# A nanobody interface on Schistosoma adenosine kinase

The target is adenosine kinase from Schistosoma, possibly a single domain of the enzyme, with the sequence: MRNLPEGYVFGMGNPLLDILVDADDYMYERYELQKDNAILAEEKHMEIYEEIQKRKDAKYVAGGATLNTVKMIQWILQKPFVCSYVGCIGSDLPGKYIKNDCRGLDVLTDFQITTKPLKTGKVAILISENLRSMVTYLGAACDLSLAHIEQPHVWSLVEKAQVYYIAVSLNCVI

The starting binder is a 112-residue nanobody: EVQLVESGGGLVQAGGSLRLSCVASGIDISDDLLAWYRQPPGNERDWVATIFKTFTLYADSVKGRFTVSRDNAKNTLYLQMNSLEPEDTATYYCWDRDNDIWGQGTLVTVSS

Predicted structure:
């Protein structure tokens, strides 16, 4: 396992920026959230992301289920470019953060940058007494297109890989 | 001004070799994913090779005959082409994925 060749793992999924804060009861009440739950953001939740980003205790982690797996594989193997990753991000600071984080772990990425008025996906993670409440805005992650993946330089990554870790989200249809 | 300039193309007999260069100006390409493409006469542009740091990947049609490399001190991308065939006749372009910049191309003609 430690000597896997470059390009062995191809990952594809929803790149998200996780924003973690220690939350009080006011936040749960304001946004109508349960302390141990995970939901997709509705219109009533959309202000949460700006609110928590103003907090001094906010912590930022590049995330998403598939991306987390790819990052862990690269970290364990300590050999660059074993994993590649494809997803869609926005042309914004959260997207740049995710891109730079992957670069720092030597994950070979080929992100699509959305041209739609969509922001990079985000997860608000409210922590209280070891419970987590997660509110997800998928955003640009849902804009990953077949056209991007079919570009010859991207498709060559798919053809080189022997292991595929792919997350498909039906929640992007709406 | 930011640009990529290819050179090294020309006429060569089948079985011969050429080395193409792509020199970047106005940007540092050291940490970029770079690629070679080629456009045969009357055809669409085809991917040839990719390089990113130590990672390299080749189209099946050129594997074993072509080698992509880079010299970061000269801000230059190379394509060493050996055992050339008439089917390799094309205009060759370099591409910087991270800046989405193409060179103007250099023509390679392989005679039988």
């Amino acid at each position: 396992m430690r000597n896997l060749p470059e390009g062995y793992v191809f990952g594809m999924g929803n790149p998200l920026l996780d924003i973690l804060v220690d939350a009080d009861d006011y936040m749960y009440e304001r946004y109508e959230l349960q302390k141990d739950n995970a939901i997709l953001a509705e219109e009533k939740h959309m202000e949460i992301y700006e609110e928590i980003q103003k907090r001094k205790d906010a912590k930022y982690v590049a995330g998403g289920a598939t991306l987390n797996t790819v990052k862990m594989i690269q970290w364990i193997l300590q050999k660059p470019f074993v994993c590649s990753y494809v997803g869609c991000i926005g042309s914004d600071l959260p997207g740049k953060y995710i891109k730079n984080d992957c670069r720092g772990l030597d994950v070979l990425t080929d992100f699509q940058i959305t041209t739609k008025p969509l922001k990079t996906g985000k997860v608000a993670i409210l922590i209280s007494e070891n419970l987590r409440s997660m509110v997800t805005y998928l955003g640009a992650a849902c804009d990953l297109s077949l056209a991007h993946i079919e570009q010859p330089h991207v498709w060559s990554l798919v053809e080189k890989a022997q292991v595929y870790y792919i997350a498909v989200s039906l929640n992007c249809v709406i | 001004e930011v640009q990529l300039v290819e050179s090294g193309g020309g006429l060569v007999q089948a079985g011969g070799s050429l080395r193409l260069s792509c020199v970047a100006s106005g940007i540092d390409i050291s940490d970029d994913l770079l690629a070679w493409y080629r456009q045969p006469p009357g055809n669409e542009r085809d991917w040839v090779a990719t390089i990113f740091k130590t990672f390299t990947l080749y189209a099946d049609s050129v594997k074993g005959r072509f080698t992509v490399s880079r010299d970061n001190a000269k801000n230059t991308l190379y394509l060493q082409m050996n055992s050339l065939e008439p089917e390799d006749t094309a205009t060759y372009y370099c591409w910087d994925r991270d800046n989405d910049i193409w060179g103007q191309g250099t023509l390679v003609t392989v005679s039988s």

Residues are numbered sequentially along each chain, without an antibody numbering scheme. All structures and effects on binding described here are computational judgements from a structure prediction model, and none has been measured.

The site combines target loop residues, including Glu6, Phe81 and Asp106 to Asp110, with helices that carry Lys99 and Arg103 on one stretch and Pro152, His153, Ser156, Leu157 and Lys160 on another. The nanobody initially meets it through all three complementarity-determining regions (CDRs) and the framework residues Tyr37 and Trp47. Each design is made from the best so far, called the current lead, and compared with it.

## CDR2 and its margins

The first design changes leucine 57 to glutamine in CDR2, where the leucine lies against the target's Ser156 and Lys160. Predicted affinity falls, and the starting sequence remains the current lead. The variant cannot be placed on the target with confidence. Glutamine may give up nonpolar contact without setting its amide where it can hydrogen bond.

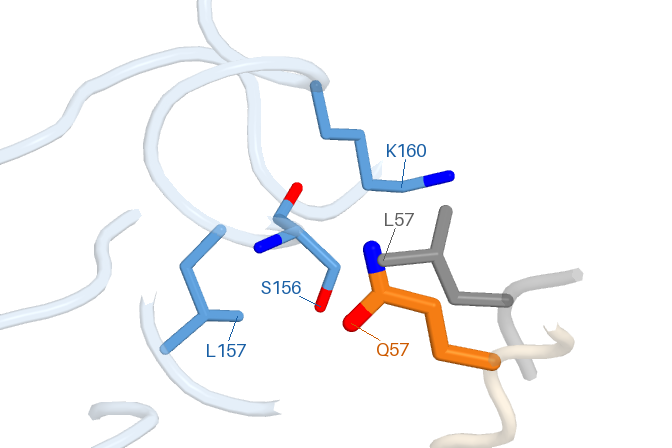
Leucine 57 to glutamine beside the target's Ser156, Leu157 and Lys160, with the old side chain gray, the new one orange and target residues blue. Dashes in these pictures mark polar contacts in a single prediction; the discussion ignores those that don't recur across predictions.

Nearby in CDR2, the next mutation is threonine 54 to proline. The threonine hydrogen bonds to the target's Glu6. This change is predicted to impair binding and is set aside. No reliable binding mode emerges, plausibly because proline has neither a hydroxyl nor a backbone NH to donate and also constrains the loop.

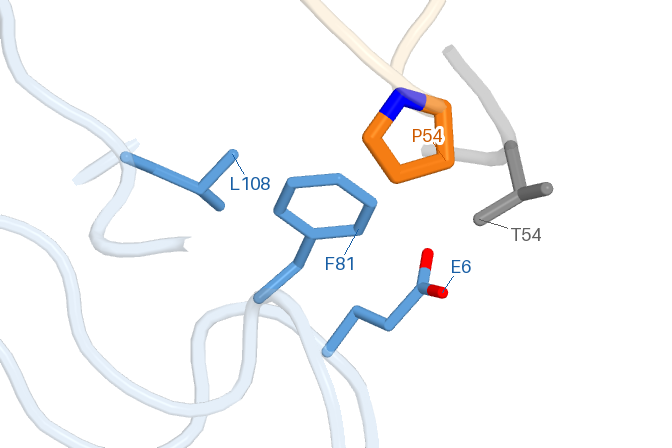
Threonine 54 to proline, shown with the target's Glu6, Phe81 and Leu108.

Another design combines aspartate 31 to arginine, lysine 53 to isoleucine and phenylalanine 55 to tryptophan. Asp31, in CDR1, forms a salt bridge with the target's Arg103. Lys53, in CDR2, pairs with the target's Asp106 and rests on Phe81, though it lies near the like charge of Arg103. Phe55, also in CDR2, sits among the target's Glu6, Phe81, Leu108, Leu157 and Lys160. Predicted binding is reduced, leaving the lead as it was. The position of the nanobody becomes uncertain. Charge reversal opposite Arg103, loss of the Asp106 pairing and a bulkier ring could each contribute.

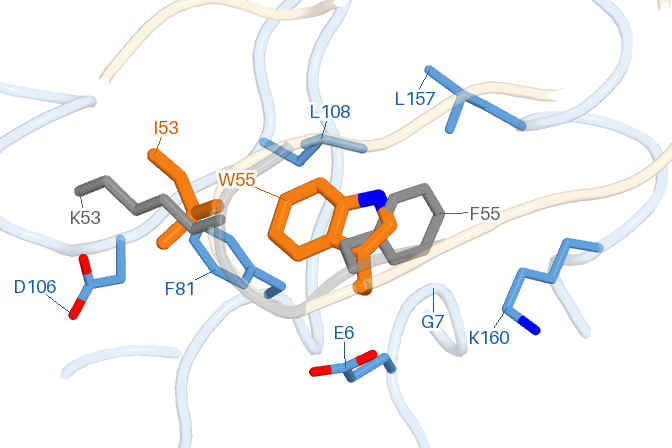
Phenylalanine 55 to tryptophan and lysine 53 to isoleucine, overlaid on the earlier pose near the target's Phe81, Asp106 and Leu108.

Phenylalanine 55 to tryptophan is next joined by aspartate 31 to glutamate and threonine 54 to tyrosine, altering the ring against the target's Phe81 and Leu108, the partner of its Arg103 and the hydrogen bond to its Glu6. The set is predicted to destabilize the complex and is not kept. Again there is no dependable model of the bound state. Glutamate preserves the charge, so crowding by adjacent large rings is a reasonable suspicion, although no mutation is tested alone.

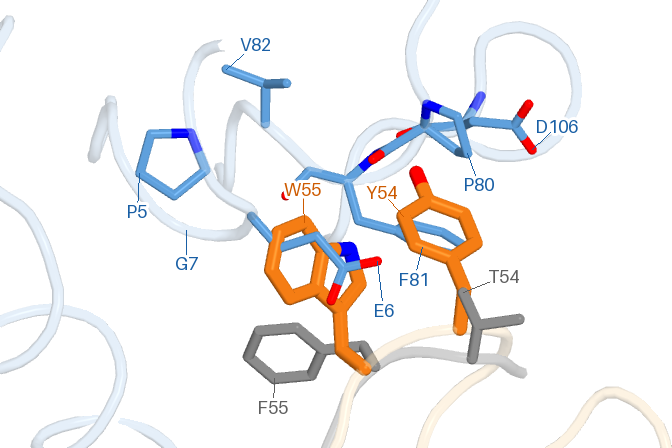
Phenylalanine 55 to tryptophan and threonine 54 to tyrosine, overlaid on the earlier pose near the target's Glu6, Pro80 and Phe81.

## CDR1 and the Phe81 patch

In CDR1, leucine 33 to tryptophan replaces a residue that has no consistent contact with the target. Predicted affinity rises sharply, and this design becomes the current lead. Trp33 packs against the target's Leu108, Thr109 and Leu157 and hydrogen bonds to the backbone of Thr109. The indole probably spans a gap that leucine leaves open, covering nonpolar surface while offering its NH as a donor.

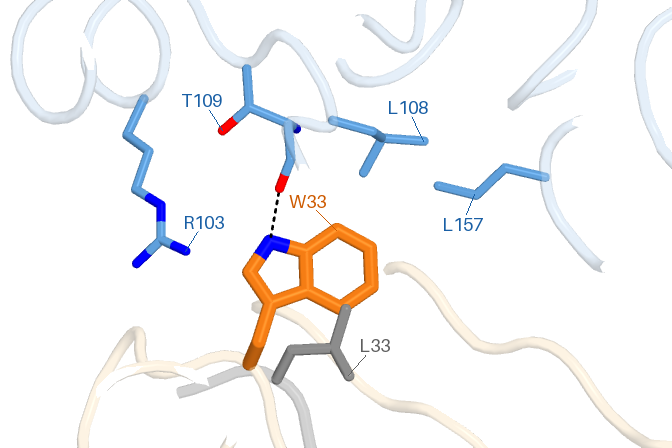
Leucine 33 to tryptophan, with the target's Arg103, Leu108, Thr109 and Leu157.

With Trp33 in place, phenylalanine 55 to methionine alters the binder residue lying among the target's Glu6, Phe81, Leu108, Leu157 and Lys160. Predicted affinity decreases greatly, so Phe55 stays. The variant has no well-defined placement. Since methionine is also hydrophobic, the patch seems to need more than nonpolar character, perhaps the flat, rigid shape of a phenyl ring.

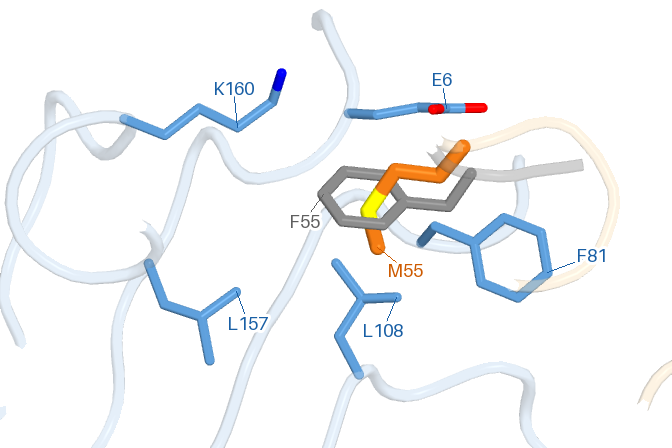
Phenylalanine 55 to methionine among the target's Glu6, Phe81, Leu108, Leu157 and Lys160.

## The acidic loop residues and the Ser156 helix

The following design pairs lysine 53 to arginine in CDR2 with arginine 97 to lysine in CDR3. In the current lead, Lys53 touches the target's Phe81, hydrogen bonds to the Arg103 backbone and forms a salt bridge with Asp106. Arg97 pairs with the target's Asp110 and hydrogen bonds to the Phe111 backbone. Predicted binding is improved, and both mutations are carried forward. Arg53 keeps the lysine's interactions and adds packing against the target's Arg103. Lys97 retains its salt bridge and packs on the target's Asp110 and His153, but loses the backbone bond. Either position may supply the gain, with positive charge preserved at both.

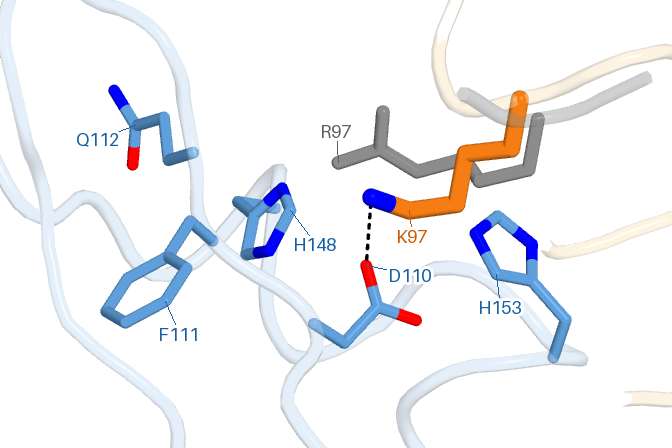
Arginine 97 to lysine, with the target's Asp110, Phe111 and His153.

Leucine 57 to proline returns to the binder's contact with the target's Ser156 and Lys160. The mutation is predicted to destabilize the complex severely and is discarded. No convincing pose is found. Proline may distort this end of CDR2, and its side chain cannot hydrogen bond to the serine.

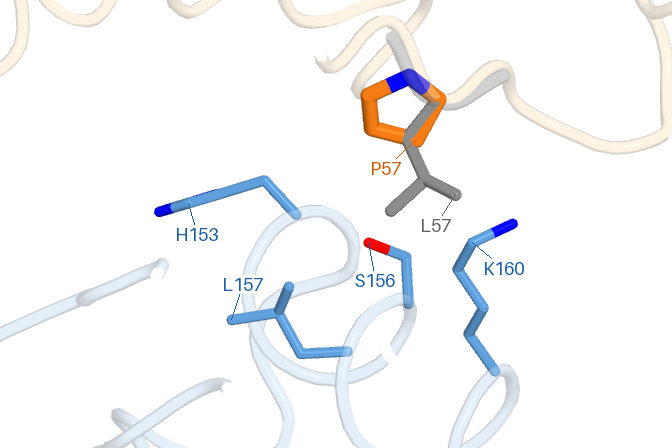
Leucine 57 to proline beside the target's His153, Ser156 and Lys160.

The same leucine, still against the target's Ser156 and Lys160, is then changed by the mutation leucine 57 to asparagine. Predicted affinity increases, giving a new lead. Asn57 hydrogen bonds to the target's Ser156, while the binder's Lys97 loses its contact with His153. Asparagine is one methylene shorter than glutamine and may hold its amide at a more suitable distance from the serine. Glutamine was tried on the starting sequence, however, so length is not the only difference between those designs.

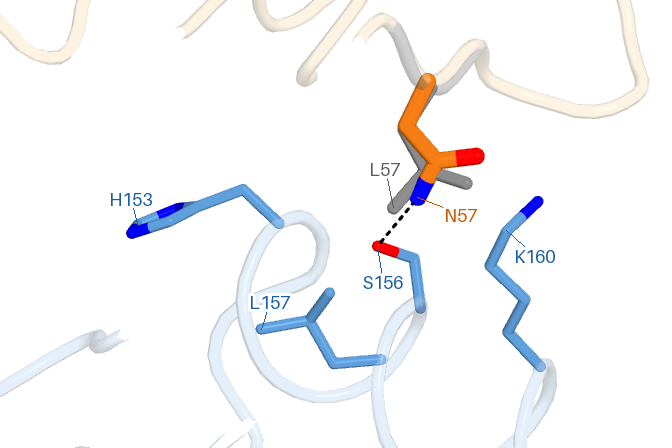
Leucine 57 to asparagine beside the target's His153, Ser156 and Lys160.

Next come phenylalanine 52 to tryptophan in CDR2, with tryptophan 95 to histidine and lysine 97 to arginine in CDR3. Phe52 lies against the target's Phe81 and Arg103, Trp95 rests on its His153, and Lys97 binds its Asp110 and the Phe111 backbone. The combination is predicted to improve binding and becomes the current lead. Trp52 extends the old contacts to the target's Asp106 and Leu108, whereas His95 makes no lasting contact. The restored Arg97 packs and pairs with the target's Asp110 and hydrogen bonds to the Thr109 backbone.

Elsewhere, the binder's Asn57 now touches the target's Lys160, and framework Asp60 approaches the like-charged Glu159. The binder's Tyr37, Arg53 and Phe55 lose contact with the target's His153, Phe81 and Leu157, respectively. Broader coverage by Trp52 is a plausible source of the gain, but the mutations cannot be credited separately.

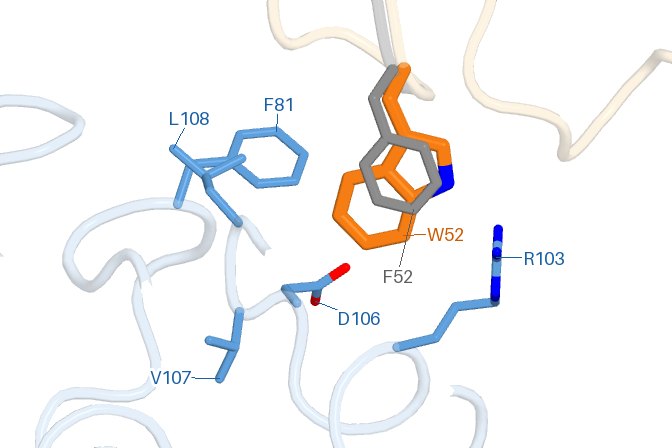
Phenylalanine 52 to tryptophan, with the target's Phe81, Arg103, Asp106 and Leu108.

## CDR2 and CDR3 across the site

A further design carries phenylalanine 55 to isoleucine, arginine 97 to threonine and aspartate 98 to serine. In the lead, Phe55 contacts the target's Glu6, Phe81, Leu108 and Lys160, Arg97 engages its Thr109 and Asp110, and Asp98 in CDR3 forms salt bridges with its Lys99 and Arg103. Predicted affinity falls steeply, and none of the mutations is retained. The bound arrangement is unresolved, perhaps because the ring and the complementary CDR3 charges disappear together.

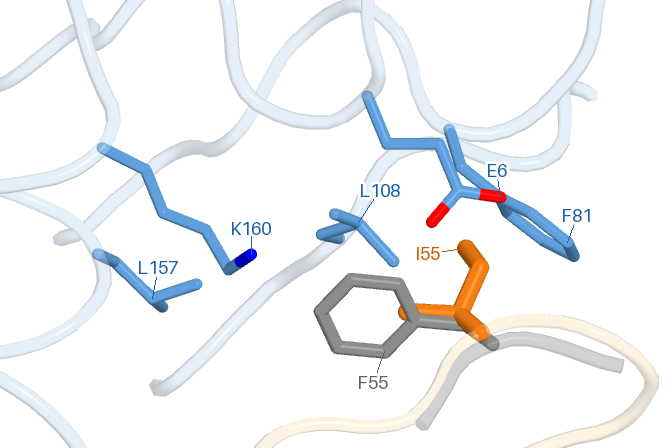
Phenylalanine 55 to isoleucine, overlaid on the earlier pose near the target's Glu6, Phe81, Leu108 and Lys160.

Threonine 54 to serine, phenylalanine 55 to tyrosine and aspartate 98 to arginine are then combined. Thr54 by now only grazes the target's Phe81, Phe55 lies against Phe81 and Leu108, and Asp98 pairs with the target's Lys99 and Arg103. Predicted binding is greatly reduced, and the lead stands. The nanobody is not reliably positioned. An arginine facing these basic residues is likely to be repelled, so the result says little about the milder serine and tyrosine substitutions.

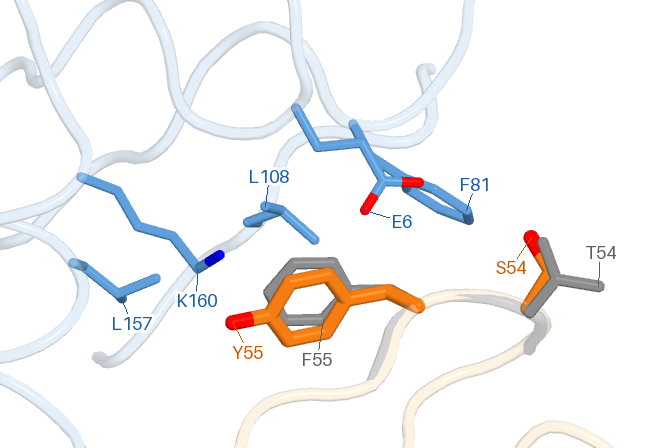
Phenylalanine 55 to tyrosine and threonine 54 to serine, overlaid on the earlier pose near the target's Glu6, Phe81 and Leu108.

Arginine 53 to tyrosine replaces the binder residue that pairs with the target's Asp106 and hydrogen bonds to the Arg103 backbone. This single mutation is predicted to impair binding strongly, so Arg53 remains. The model settles on no trustworthy complex. Both lysine and arginine form the salt bridge here and tyrosine cannot, which suggests a need for a long, positive side chain.

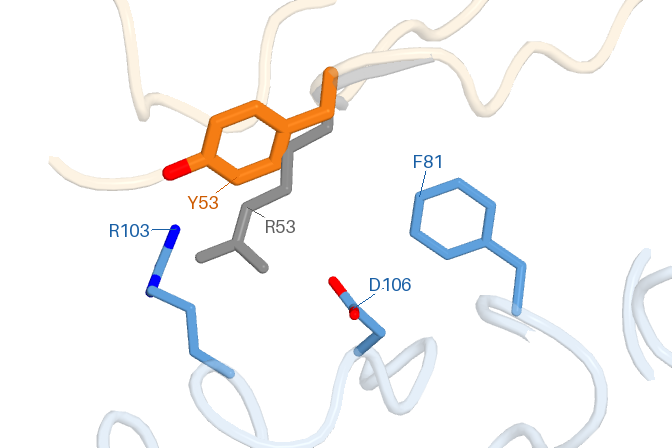
Arginine 53 to tyrosine, overlaid on the earlier pose near the target's Phe81, Arg103 and Asp106.

Phenylalanine 55 to lysine and arginine 97 to alanine together alter the binder's contacts with the target's Phe81 patch and with its Thr109 and Asp110. Predicted affinity decreases markedly, and the design is dropped. The nanobody adopts a different pose, with Lys55 touching the target's Gly104 and pairing with Asp106, and Ala97 just brushing Arg103. The new salt bridge apparently cannot make up for the interactions left behind.

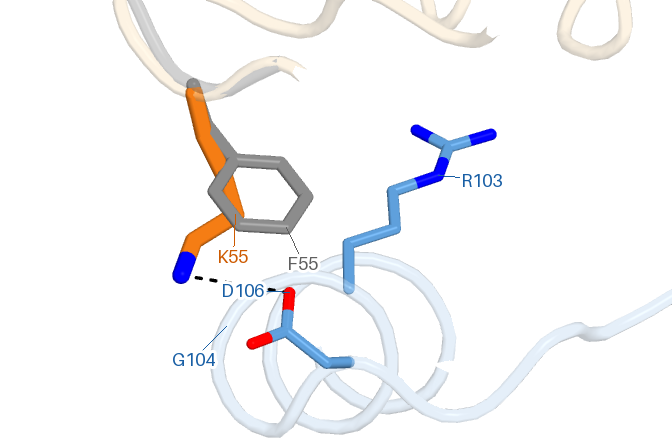
Phenylalanine 55 to lysine, with the earlier binder overlaid on the variant's pose near the target's Arg103, Gly104 and Asp106.

Within CDR3, arginine 97 to asparagine and aspartate 98 to glutamate change the partners of the target's Thr109 and Asp110 and of its Lys99 and Arg103. The pair is predicted to destabilize the complex substantially and is not adopted. Glu98 keeps the salt bridges, but Asn97 scarcely reaches the target's Asp110. The binder's Asp31 also loses its backbone hydrogen bond to the target's Arg103, Asn57 leaves Lys160, and Asp60 is no longer near Glu159. Loss of the charge at position 97 is the likelier cause, though it is not isolated.

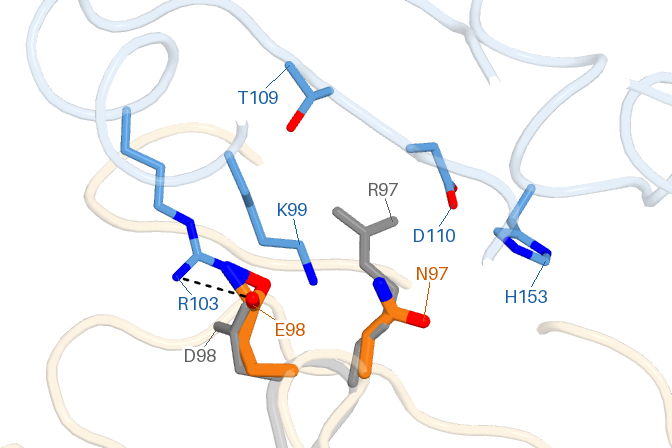
Arginine 97 to asparagine and aspartate 98 to glutamate, with the target's Lys99, Arg103, Thr109 and Asp110.

## The assembled interface

The best design overall differs from the start at Trp33, Trp52, Arg53, Asn57 and His95. Its interface is modelled with confidence, and its predicted binding is much stronger than that of the starting nanobody.

Its sequence is: EVQLVESGGGLVQAGGSLRLSCVASGIDISDDWLAWYRQPPGNERDWVATIWRTFTNYADSVKGRFTVSRDNAKNTLYLQMNSLEPEDTATYYCHDRDNDIWGQGTLVTVSS

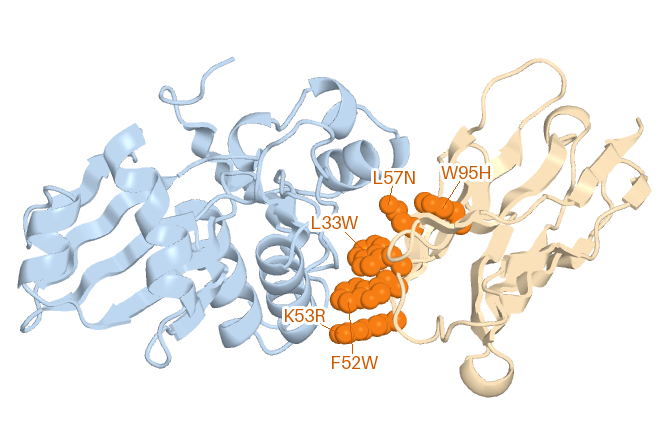
The whole final complex, with the target pale blue, the binder pale orange and side chains that differ from the start as orange spheres.

The predictions favor an aromatic core over the target's Phe81 and Leu108. Tryptophan at binder position 33 and phenylalanine at 55 have direct support from single mutations, while tryptophan at 52 is supported only in combination. Framework Trp47 covers the target's Pro152, His153 and Ser156 but was never varied. At binder position 57, the short amide of asparagine is favored opposite the target's Ser156.

Around this core, the predictions favor matched charges: arginine or lysine at binder positions 53 and 97, facing the target's Asp106 and Asp110, and an acidic residue at 98, facing its Lys99 and Arg103. They argue against proline at 54 or 57, glutamine at 57, methionine at 55 and tyrosine at 53. Every design that replaces Phe55, or removes or reverses the charge at 53, 97 or 98, is predicted to bind less well, although most of these carry several mutations at once.